Q: What surface does the binder cover?

A: The target is diphthamide biosynthesis protein 3. The binder, an antibody Fv, covers two cysteine-bearing loops and the strands beside them.

Q: These are the starting sequences, numbered sequentially along each chain.

Target: MSTYDQIEIEDMTFHPDSQMFTYPCPCGDRFQILLDDMFDGEAIAVCPSCSLMIDVIFEKEDLDEYYEEAGIAPPQPIAAAA

Antibody: VH: QVQLVQSGAEVKKPGSSVKVSCKASGGTLSDGTLSWVRQAPGQGLEWMGWILPGFGITNYAQKFQGRVIITADESSNTAYMELNSLKSEDTAVYYCAKGIITIDDTGHDEYYQALGIWGQGTMVTVSS VL: DIVLTQTPLSLPVSLGDQASISCRSSQSAVDEFGNNDFHWYLQKPGQSPKLLIYKISNRFSGVPDRFSGSGSGTDFTLKISRVEAEDLGVYFCSQVGEKNTITFGAGTKLELK

The two are predicted to dock like this:
């Protein structure tokens, strides 16, 4: 399914408490994408009400400031049988 | 400023269908959602559904699911609401309405289901 | 489903009175991002409804400052500081629910004593 638009990460609203980025949807809800999902390579934010999609434009290095703002570290691999 | 002009009053028999039109002028129908709201005589407002024009995405109130069809024609800047299997309790004024759009501090549009622009209403009378 | 309970259903006033209309919701109007999906409308006799207040307390364009909205969670109030003749009509509260569904209250008729 094609995306509705391409939105730069700095134009998204970041919510540190939920580690979620949002952007206004024309339906009146918001596109949503999790910081951790973006770290894992996801760039598609989806509106939960109407299922429209946007591409979020970012570099992986851009995510560092959002992890810092949320007061958390990026995901780390869990050591096998550690 | 967007203005919404609706089609004229209709008298229908039970079991038939009605299709009400809502033409936008002074702006595009396709900016945000358009809702249909009805009001039976002496009663309150009842939301029926909305359409996001251009995408053809609709959302219907559960009460009307299966009986209402909301469509839009972008080339004529007109939305339609069709209500099937009419009953006497469907006698009402039917309104189209659009949610407001605001501009935030950074210049981006924000869309609300706060209905700021209303058509003049269309009386539909269902009588046996 | 959201249920909105408006009180009173009828509010007789004299011109110049302060009026207060309450609306109670079965579900919080504030979403997980802090957005407030609660609104007020006025329908004057023989007219289409008109938006008065959006997002609990924001006056829509052209609405006089004698109208104010307040509330949080499930309890909301519309106040008119000095009722004028043009304010007479039926007031509806409204809340947006899951998947941008819209619910209206039953209405409060503001009328002269």
């Amino acid at each position: 399914m094609s995306t509705y638009d391409q939105i730069e990460i700095e134009d998204m609203t970041f919510h540190p408490d939920s580690q979620m980025f949002t952007y206004p949807c024309p339906c009146g809800d918001r596109f949503q994408i999790l910081l951790d999902d973006m770290f894992d390579g996801e760039a598609i934010a989806v509106c939960p009400s109407c299922s429209l999609m946007i591409d979020v434009i970012f570099e992986k290095e851009d995510l560092d400031e959002y992890y810092e703002e949320a007061g958390i570290a990026p995901p780390q691999p869990i050591a096998a049988a550690a | 400023q967007v203005q919404l002009v609706q089609s004229g009053a209709e008298v229908k028999k039970p079991g038939s269908s009605v299709k009400v039109s809502c033409k936008a002028s002074g702006g595009t129908l396709s900016d945000g959602t358009l809702s249909w709201v009805r009001q039976a005589p002496g009663q309150g407002l009842e939301w029926m559904g909305w359409i996001l024009p251009g995408f053809g995405i609709t959302n219907y109130a559960q009460k009307f699911q299966g009986r209402v069809i909301i469509t839009a024609d972008e080339s004529s800047n007109t939305a339609y609401m069709e209500l099937n299997s009419l009953k006497s309790e469907d006698t009402a004024v039917y309104y189209c309405a659009k949610g407001i759009i605001t501009i935030d501090d950074t210049g981006h549009d924000e869309y609300y289901q706060a209905l700021g622009i209303w058509g003049q209403g269309t009386m539909v009378t269902v009588s046996s | 489903d959201i249920v909105l309970t408006q009180t009173p259903l009828s509010l007789p006033v004299s011109l110049g009175d302060q009026a207060s209309i309450s609306c109670r919701s079965s579900q919080s109007a504030v979403d997980e991002f802090g957005n407030n999906d609660f609104h007020w409308y006025l329908q004057k006799p023989g007219q289409s409804p008109k938006l008065l207040i959006y997002k609990i307390s924001n006056r829509f364009s052209g609405v006089p400052d004698r109208f104010s909205g307040s509330g949080s969670g499930t309890d909301f109030t519309l106040k008119i500081s000095r009722v004028e003749a043009e304010d007479l009509g039926v007031y509806f509260c409204s809340q947006v629910g899951e998947k941008n569904t819209i619910t209206f209250g039953a209405g409060t008729k503001l009328e002269l004593k």

What kind of evidence is there?

A: All structures and outcomes are model predictions, untested by experiment.

Q: What does the first step, heavy-chain Asp109Leu/Gln113Tyr with light-chain Glu32Lys/Asn100Phe, do?

A: It is predicted to destabilize the complex greatly. Heavy-chain Gln113 and light-chain Asn100 both hydrogen-bond to the backbone of target Cys27. Aromatic rings may crowd that spot, but the variant has no reliable pose to show it.

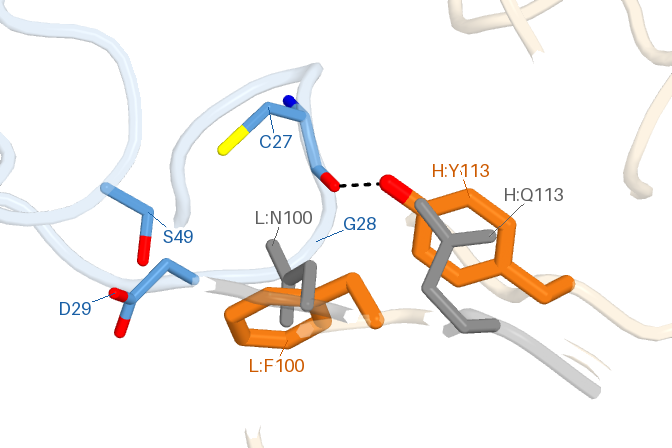
Light-chain Asn100Phe and heavy-chain Gln113Tyr near target Cys27 and Gly28, with old side chains gray, new ones orange and target residues blue. Each close-up shows one of several predicted models, with close polar atoms joined by dashes; the discussion ignores those that don't recur across predictions.

Q: And heavy-chain Gly32Met/Thr33Ser/Tyr111Arg with light-chain Asn100Leu?

A: The modelled interaction gets much weaker, and the placement is again uncertain. The substitutions remove the heavy-chain Tyr111 ring from target Cys25 and Pro26 and alter two contacts with Cys27, so several causes are possible.

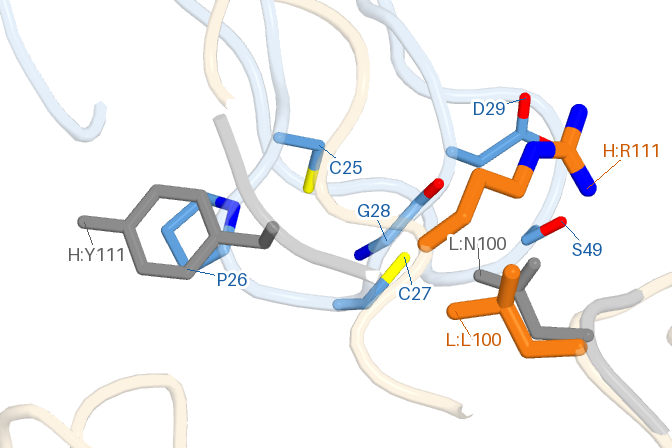
Light-chain Asn100Leu and heavy-chain Tyr111Arg, overlaid on the earlier pose, near target Cys25 to Asp29.

Q: What about heavy-chain Phe55Tyr/Thr106Asp/His108Asp/Gln113His?

A: The prediction is essentially unchanged. In the heavy chain, Tyr55 still rests against target Tyr4 and Leu52, and His113 keeps the hydrogen bond to Cys27. Position 108 trades target Asp11 for Tyr23, while 106 makes no lasting contact.

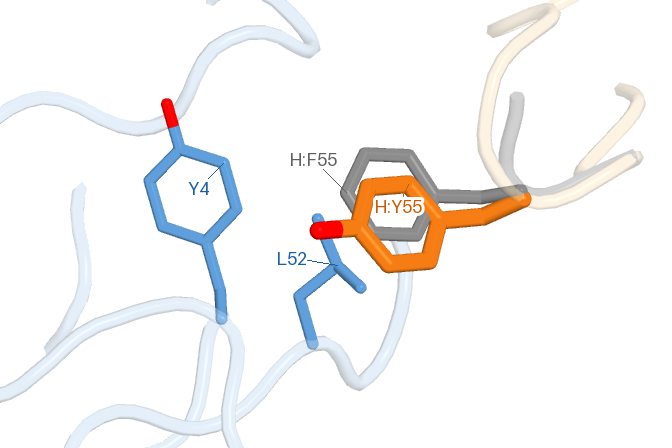
Heavy-chain Phe55Tyr beside target Tyr4 and Leu52.

Q: Heavy-chain Ile57Phe alone?

A: This is predicted to destabilize the complex. Both side chains in this CDR-H2 position touch target Cys50 and Leu52, so the contacts offer no explanation. Perhaps the flat ring fits less well than branched isoleucine.

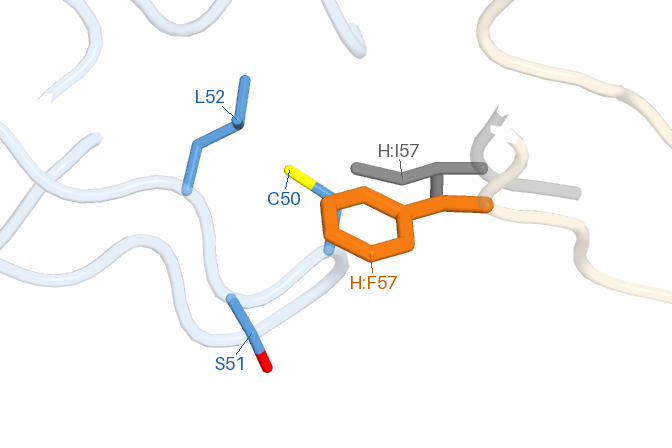
Heavy-chain Ile57Phe beside target Cys50, Ser51 and Leu52.

Q: How does heavy-chain Thr33Arg with light-chain Glu32Trp fare?

A: The modelled interaction weakens sharply, leaving no dependable pose. Small heavy-chain Thr33 sits against target Cys27, where arginine may lack room, though the bulky light-chain tryptophan could also contribute.

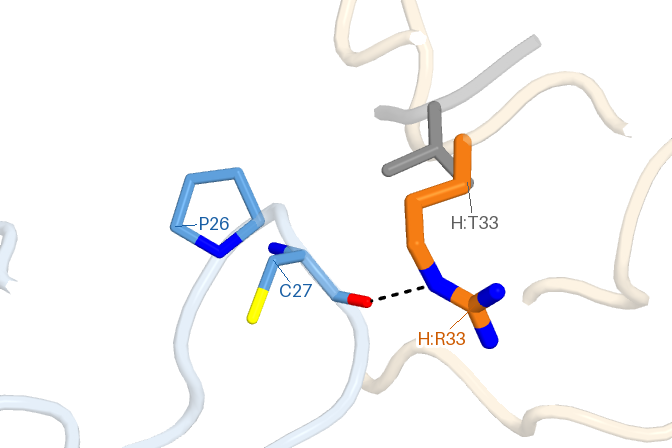
Heavy-chain Thr33Arg near target Pro26 and Cys27.

Q: Heavy-chain Phe55Tyr/Asp109Leu/Glu110Phe with light-chain Asn100Asp?

A: Predicted stability holds level. The new heavy-chain residues keep their predecessors' partners. Light-chain Asp100 touches target Cys27 and Gly28, but loses the hydrogen bond and lies near the similarly charged Asp29. Any cost is small or offset.

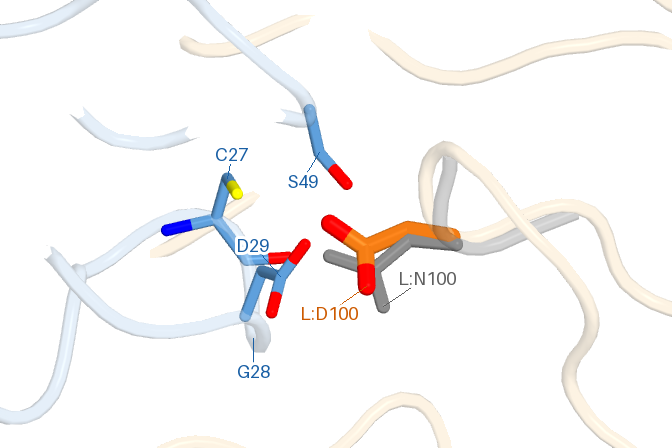
Light-chain Asn100Asp near target Cys27, Gly28 and Asp29.

Q: What comes of heavy-chain Gly32His/Leu52Pro/Asp109Arg with light-chain Asn35Asp?

A: The modelled interaction gets weaker. Heavy-chain His32 gains a hydrogen bond to the target Pro26 backbone, and light-chain Asp35 a salt bridge with target Arg30. However, heavy-chain Pro52 touches only target Cys50, and heavy-chain Phe55 leaves target Tyr4 and Leu52. Disturbed CDR-H2 packing may outweigh the gains.

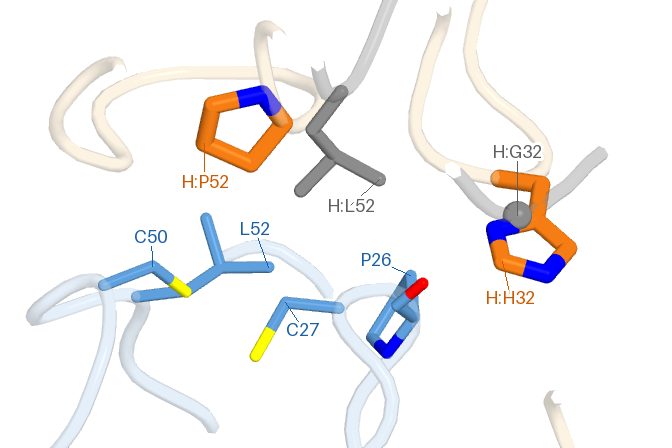
Heavy-chain Leu52Pro/Gly32His near target Pro26, Cys27, Cys50 and Leu52.

Q: And light-chain Asn35Asp/Asn100Pro?

A: The pair is predicted to stabilize the complex and becomes the working design. In CDR-L1, Asp35 turns a hydrogen bond with target Arg30 into a salt bridge, and Asp31 forms another. Light-chain Pro100 gives up its predecessor's hydrogen bond but lies against target Cys27 and Gly28. Charge pairing plausibly drives the gain, though neither substitution is isolated.

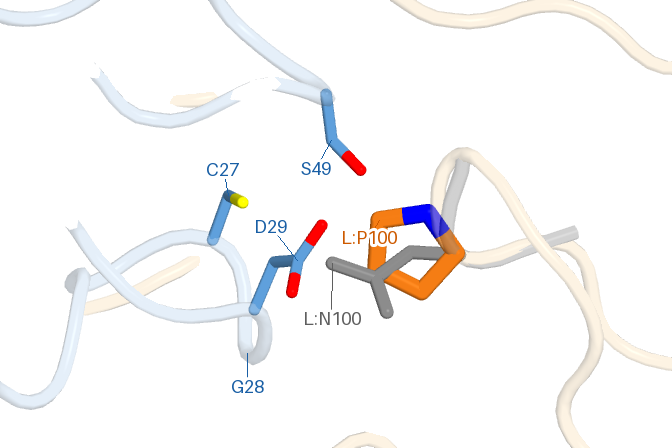
Light-chain Asn100Pro near target Cys27 and Gly28.

Q: Heavy-chain Leu52Gly/Tyr111Trp?

A: The modelled interaction stays about the same. In the heavy chain, Gly52 abandons target Pro26 and Leu52, but Phe55 picks up Pro26 and Cys27, and the larger Trp111 adds Pro24. These gains may compensate.

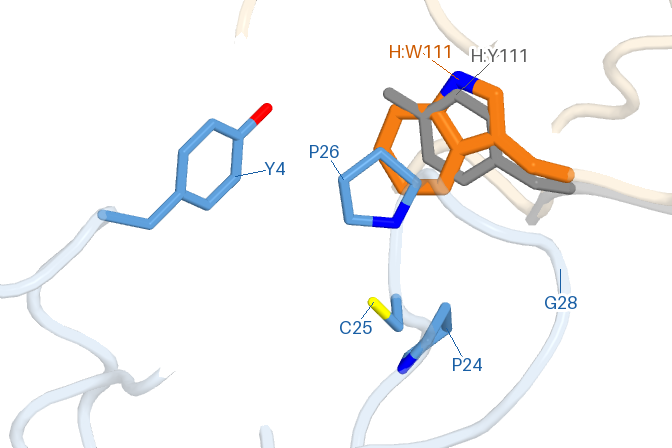
Heavy-chain Tyr111Trp beside target Pro24, Cys25 and Pro26.

Q: What does light-chain Pro100Gln do?

A: It is predicted to stabilize the complex and is carried forward. Glutamine in this CDR-L3 position reaches past target Cys27 and Gly28 to Asp29. Light-chain Lys99 gains a hydrogen bond to the target Pro48 backbone, and heavy-chain Leu52 adds target Cys27 and Cys50, suggesting a better overall fit.

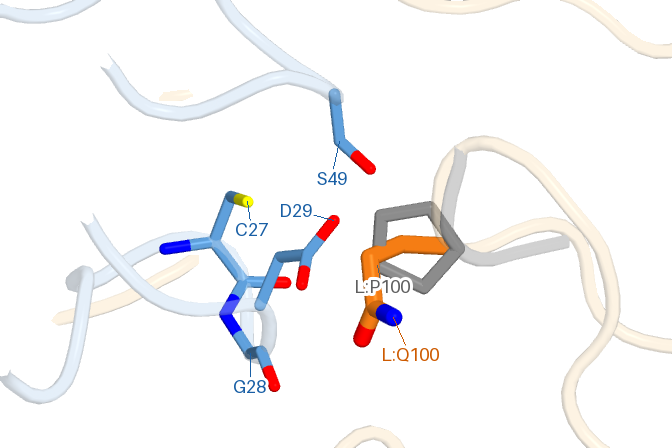
Light-chain Pro100Gln near target Cys27, Gly28 and Asp29.

Q: Heavy-chain Leu52Gln with light-chain Asp35Ile?

A: The modelled interaction weakens. Polar glutamine only grazes the target's Pro26, Cys27 and Cys50, where leucine packs, and isoleucine touches target Arg30 without pairing with its charge. Either loss could be responsible.

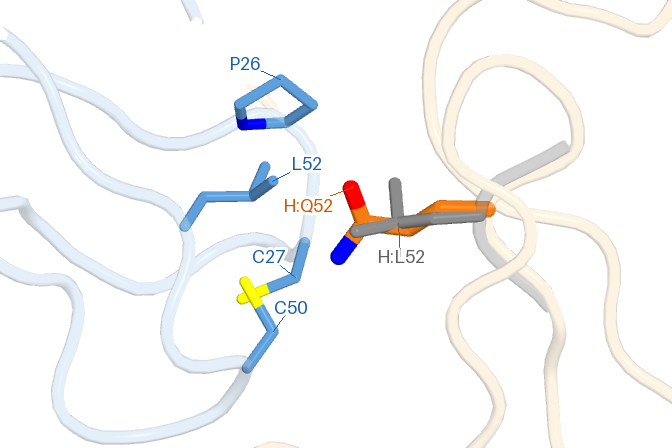
Heavy-chain Leu52Gln near target Pro26, Cys27, Cys50 and Leu52.

Q: Heavy-chain Gln113Asn with light-chain Asn36Ile/Lys99Gly/Gln100Pro?

A: Predicted stability hardly moves. Heavy-chain Asn113 preserves the hydrogen bond to target Cys27. In the light chain, Ile36 stays off the interface, Gly99 loses the bond to target Pro48, and Pro100 retains only Cys27. The contacts do not explain why these losses cost so little.

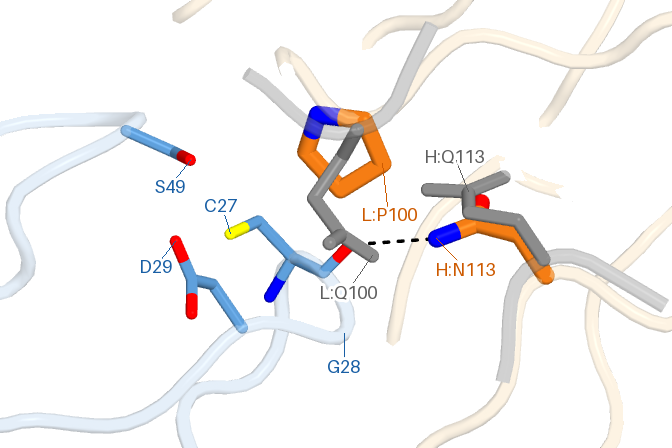
Light-chain Gln100Pro and heavy-chain Gln113Asn near target Cys27 to Asp29.

Q: What about heavy-chain Glu110Asp with light-chain Glu32Ile/Asp37Lys/Gln100Asn?

A: This is predicted to destabilize the complex. Light-chain Asn100 regains the hydrogen bond to target Cys27 but no longer reaches Asp29, while heavy-chain Asp110 settles against target Pro24. Light-chain Ile32 and Lys37 make no steady contact, though the lysine may bring unfavorable charge toward target Arg30.

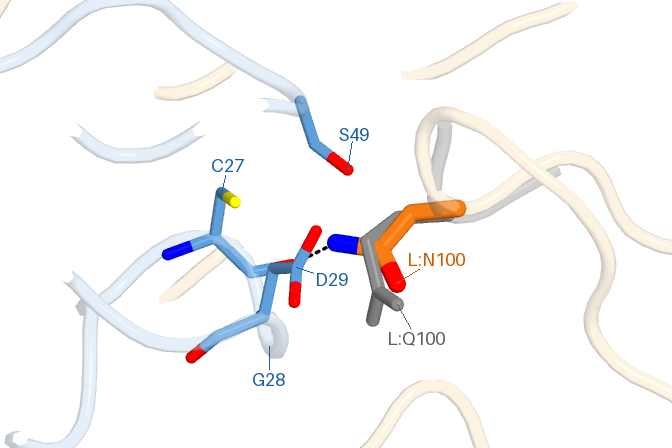
Light-chain Gln100Asn near target Cys27, Gly28 and Asp29.

Q: And heavy-chain Asp105Glu/Thr106Lys with light-chain Glu32Gln/Asp37Tyr?

A: The modelled interaction gets stronger, making this the working design. In CDR-H3, long Lys106 hydrogen-bonds to the backbone of target Glu10 and Met12, which threonine does not reach, while Glu105 stays clear. Light-chain Tyr37 adds a hydrogen bond to target Arg30, and light-chain Gln32 merely brushes the target. The credit cannot be divided.

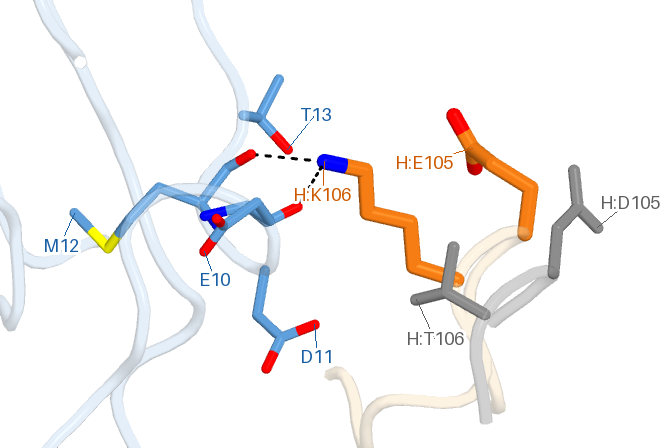
Heavy-chain Thr106Lys/Asp105Glu near target Glu10 to Thr13.

Q: Light-chain Gln32Glu/Gln100Val?

A: The pair is predicted to destabilize the complex. Both positions keep their partners, so the contacts leave this unexplained. Valine may suit the polar surroundings of target Asp29 less well, or the restored charge may matter.

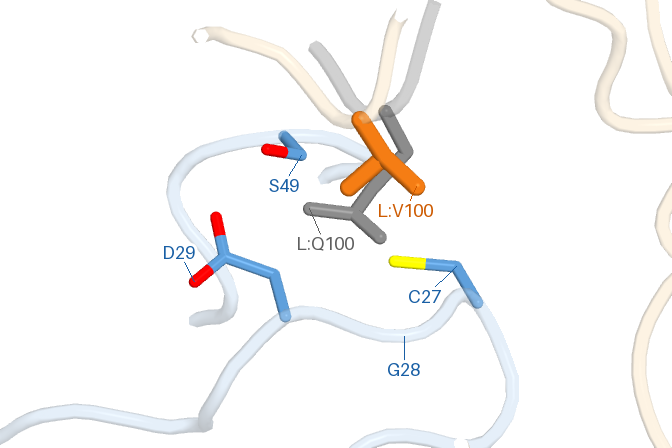
Light-chain Gln100Val near target Cys27, Gly28 and Asp29.

Q: Light-chain Tyr37Phe by itself?

A: The prediction is about even. Without the hydroxyl, the hydrogen bond to target Arg30 disappears and the ring only skims it, which suggests that bond contributes little.

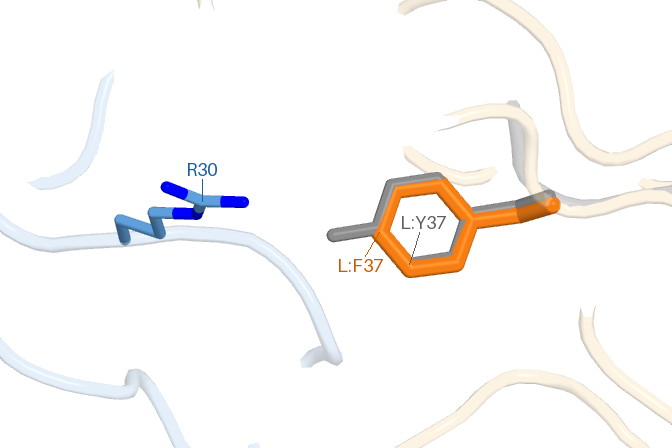
Light-chain Tyr37Phe beside target Arg30.

Q: Heavy-chain Asp104Asn/Glu110Ile with light-chain Phe33Pro/Asp35Gln?

A: The modelled interaction gets weaker. Light-chain Phe33 spreads over target His15, Met20, Thr22 and Arg30, whereas proline hardly makes contact. Light-chain Gln35 forfeits the salt bridge to Arg30, and light-chain Tyr37 loses its hydrogen bond. Heavy-chain Asn104 drifts clear, and heavy-chain Ile110 packing against target Pro24 apparently cannot compensate.

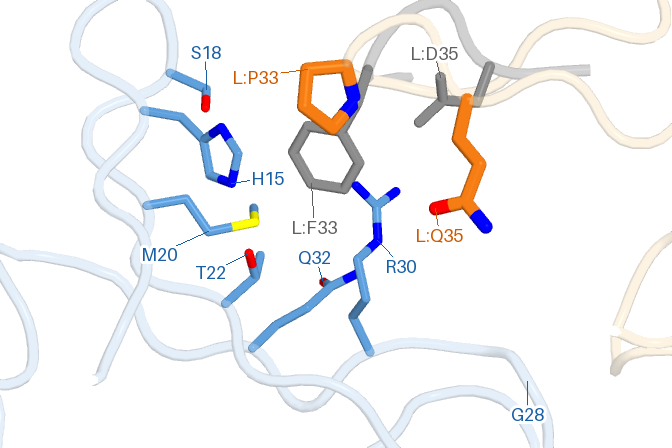
Light-chain Phe33Pro/Asp35Gln near target His15, Met20, Thr22 and Arg30.

Q: Which design comes out best?

A: The one carrying heavy-chain Asp105Glu/Thr106Lys and light-chain Glu32Gln/Asn35Asp/Asp37Tyr/Asn100Gln. Its modelled interaction is much stronger than at the start, with a confidently predicted interface.

Final sequence: VH: QVQLVQSGAEVKKPGSSVKVSCKASGGTLSDGTLSWVRQAPGQGLEWMGWILPGFGITNYAQKFQGRVIITADESSNTAYMELNSLKSEDTAVYYCAKGIITIDEKGHDEYYQALGIWGQGTMVTVSS VL: DIVLTQTPLSLPVSLGDQASISCRSSQSAVDQFGDNYFHWYLQKPGQSPKLLIYKISNRFSGVPDRFSGSGSGTDFTLKISRVEAEDLGVYFCSQVGEKQTITFGAGTKLELK

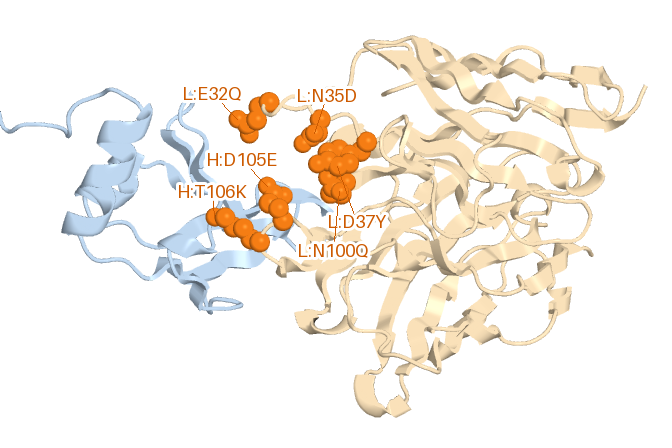
The final complex, with the target pale blue, the binder pale orange and side chains that differ from the start as orange spheres.

Q: What does this target want from a binder?

A: The predictions favor enclosing the target's Cys25 to Asp29 stretch. In the heavy chain, that means a small residue at 33, aromatics at 50 and 111, and a hydrogen-bond donor at 113. Light-chain 100 does best with glutamine. Heavy-chain Leu52, an aromatic at 55 and Ile57 cover the hydrophobic patch around target Leu52.

They also favor light-chain aspartates at 31 and 35 around target Arg30, a light-chain ring at 33 over the neighboring strands, and heavy-chain Lys106 reaching the target backbone at Glu10 and Met12.

Phenylalanine at heavy-chain 57 is disfavored. Crowding target Cys27, putting proline into CDR-H2 and removing acidic partners from Arg30 also look risky, although those warnings rest on combined substitutions.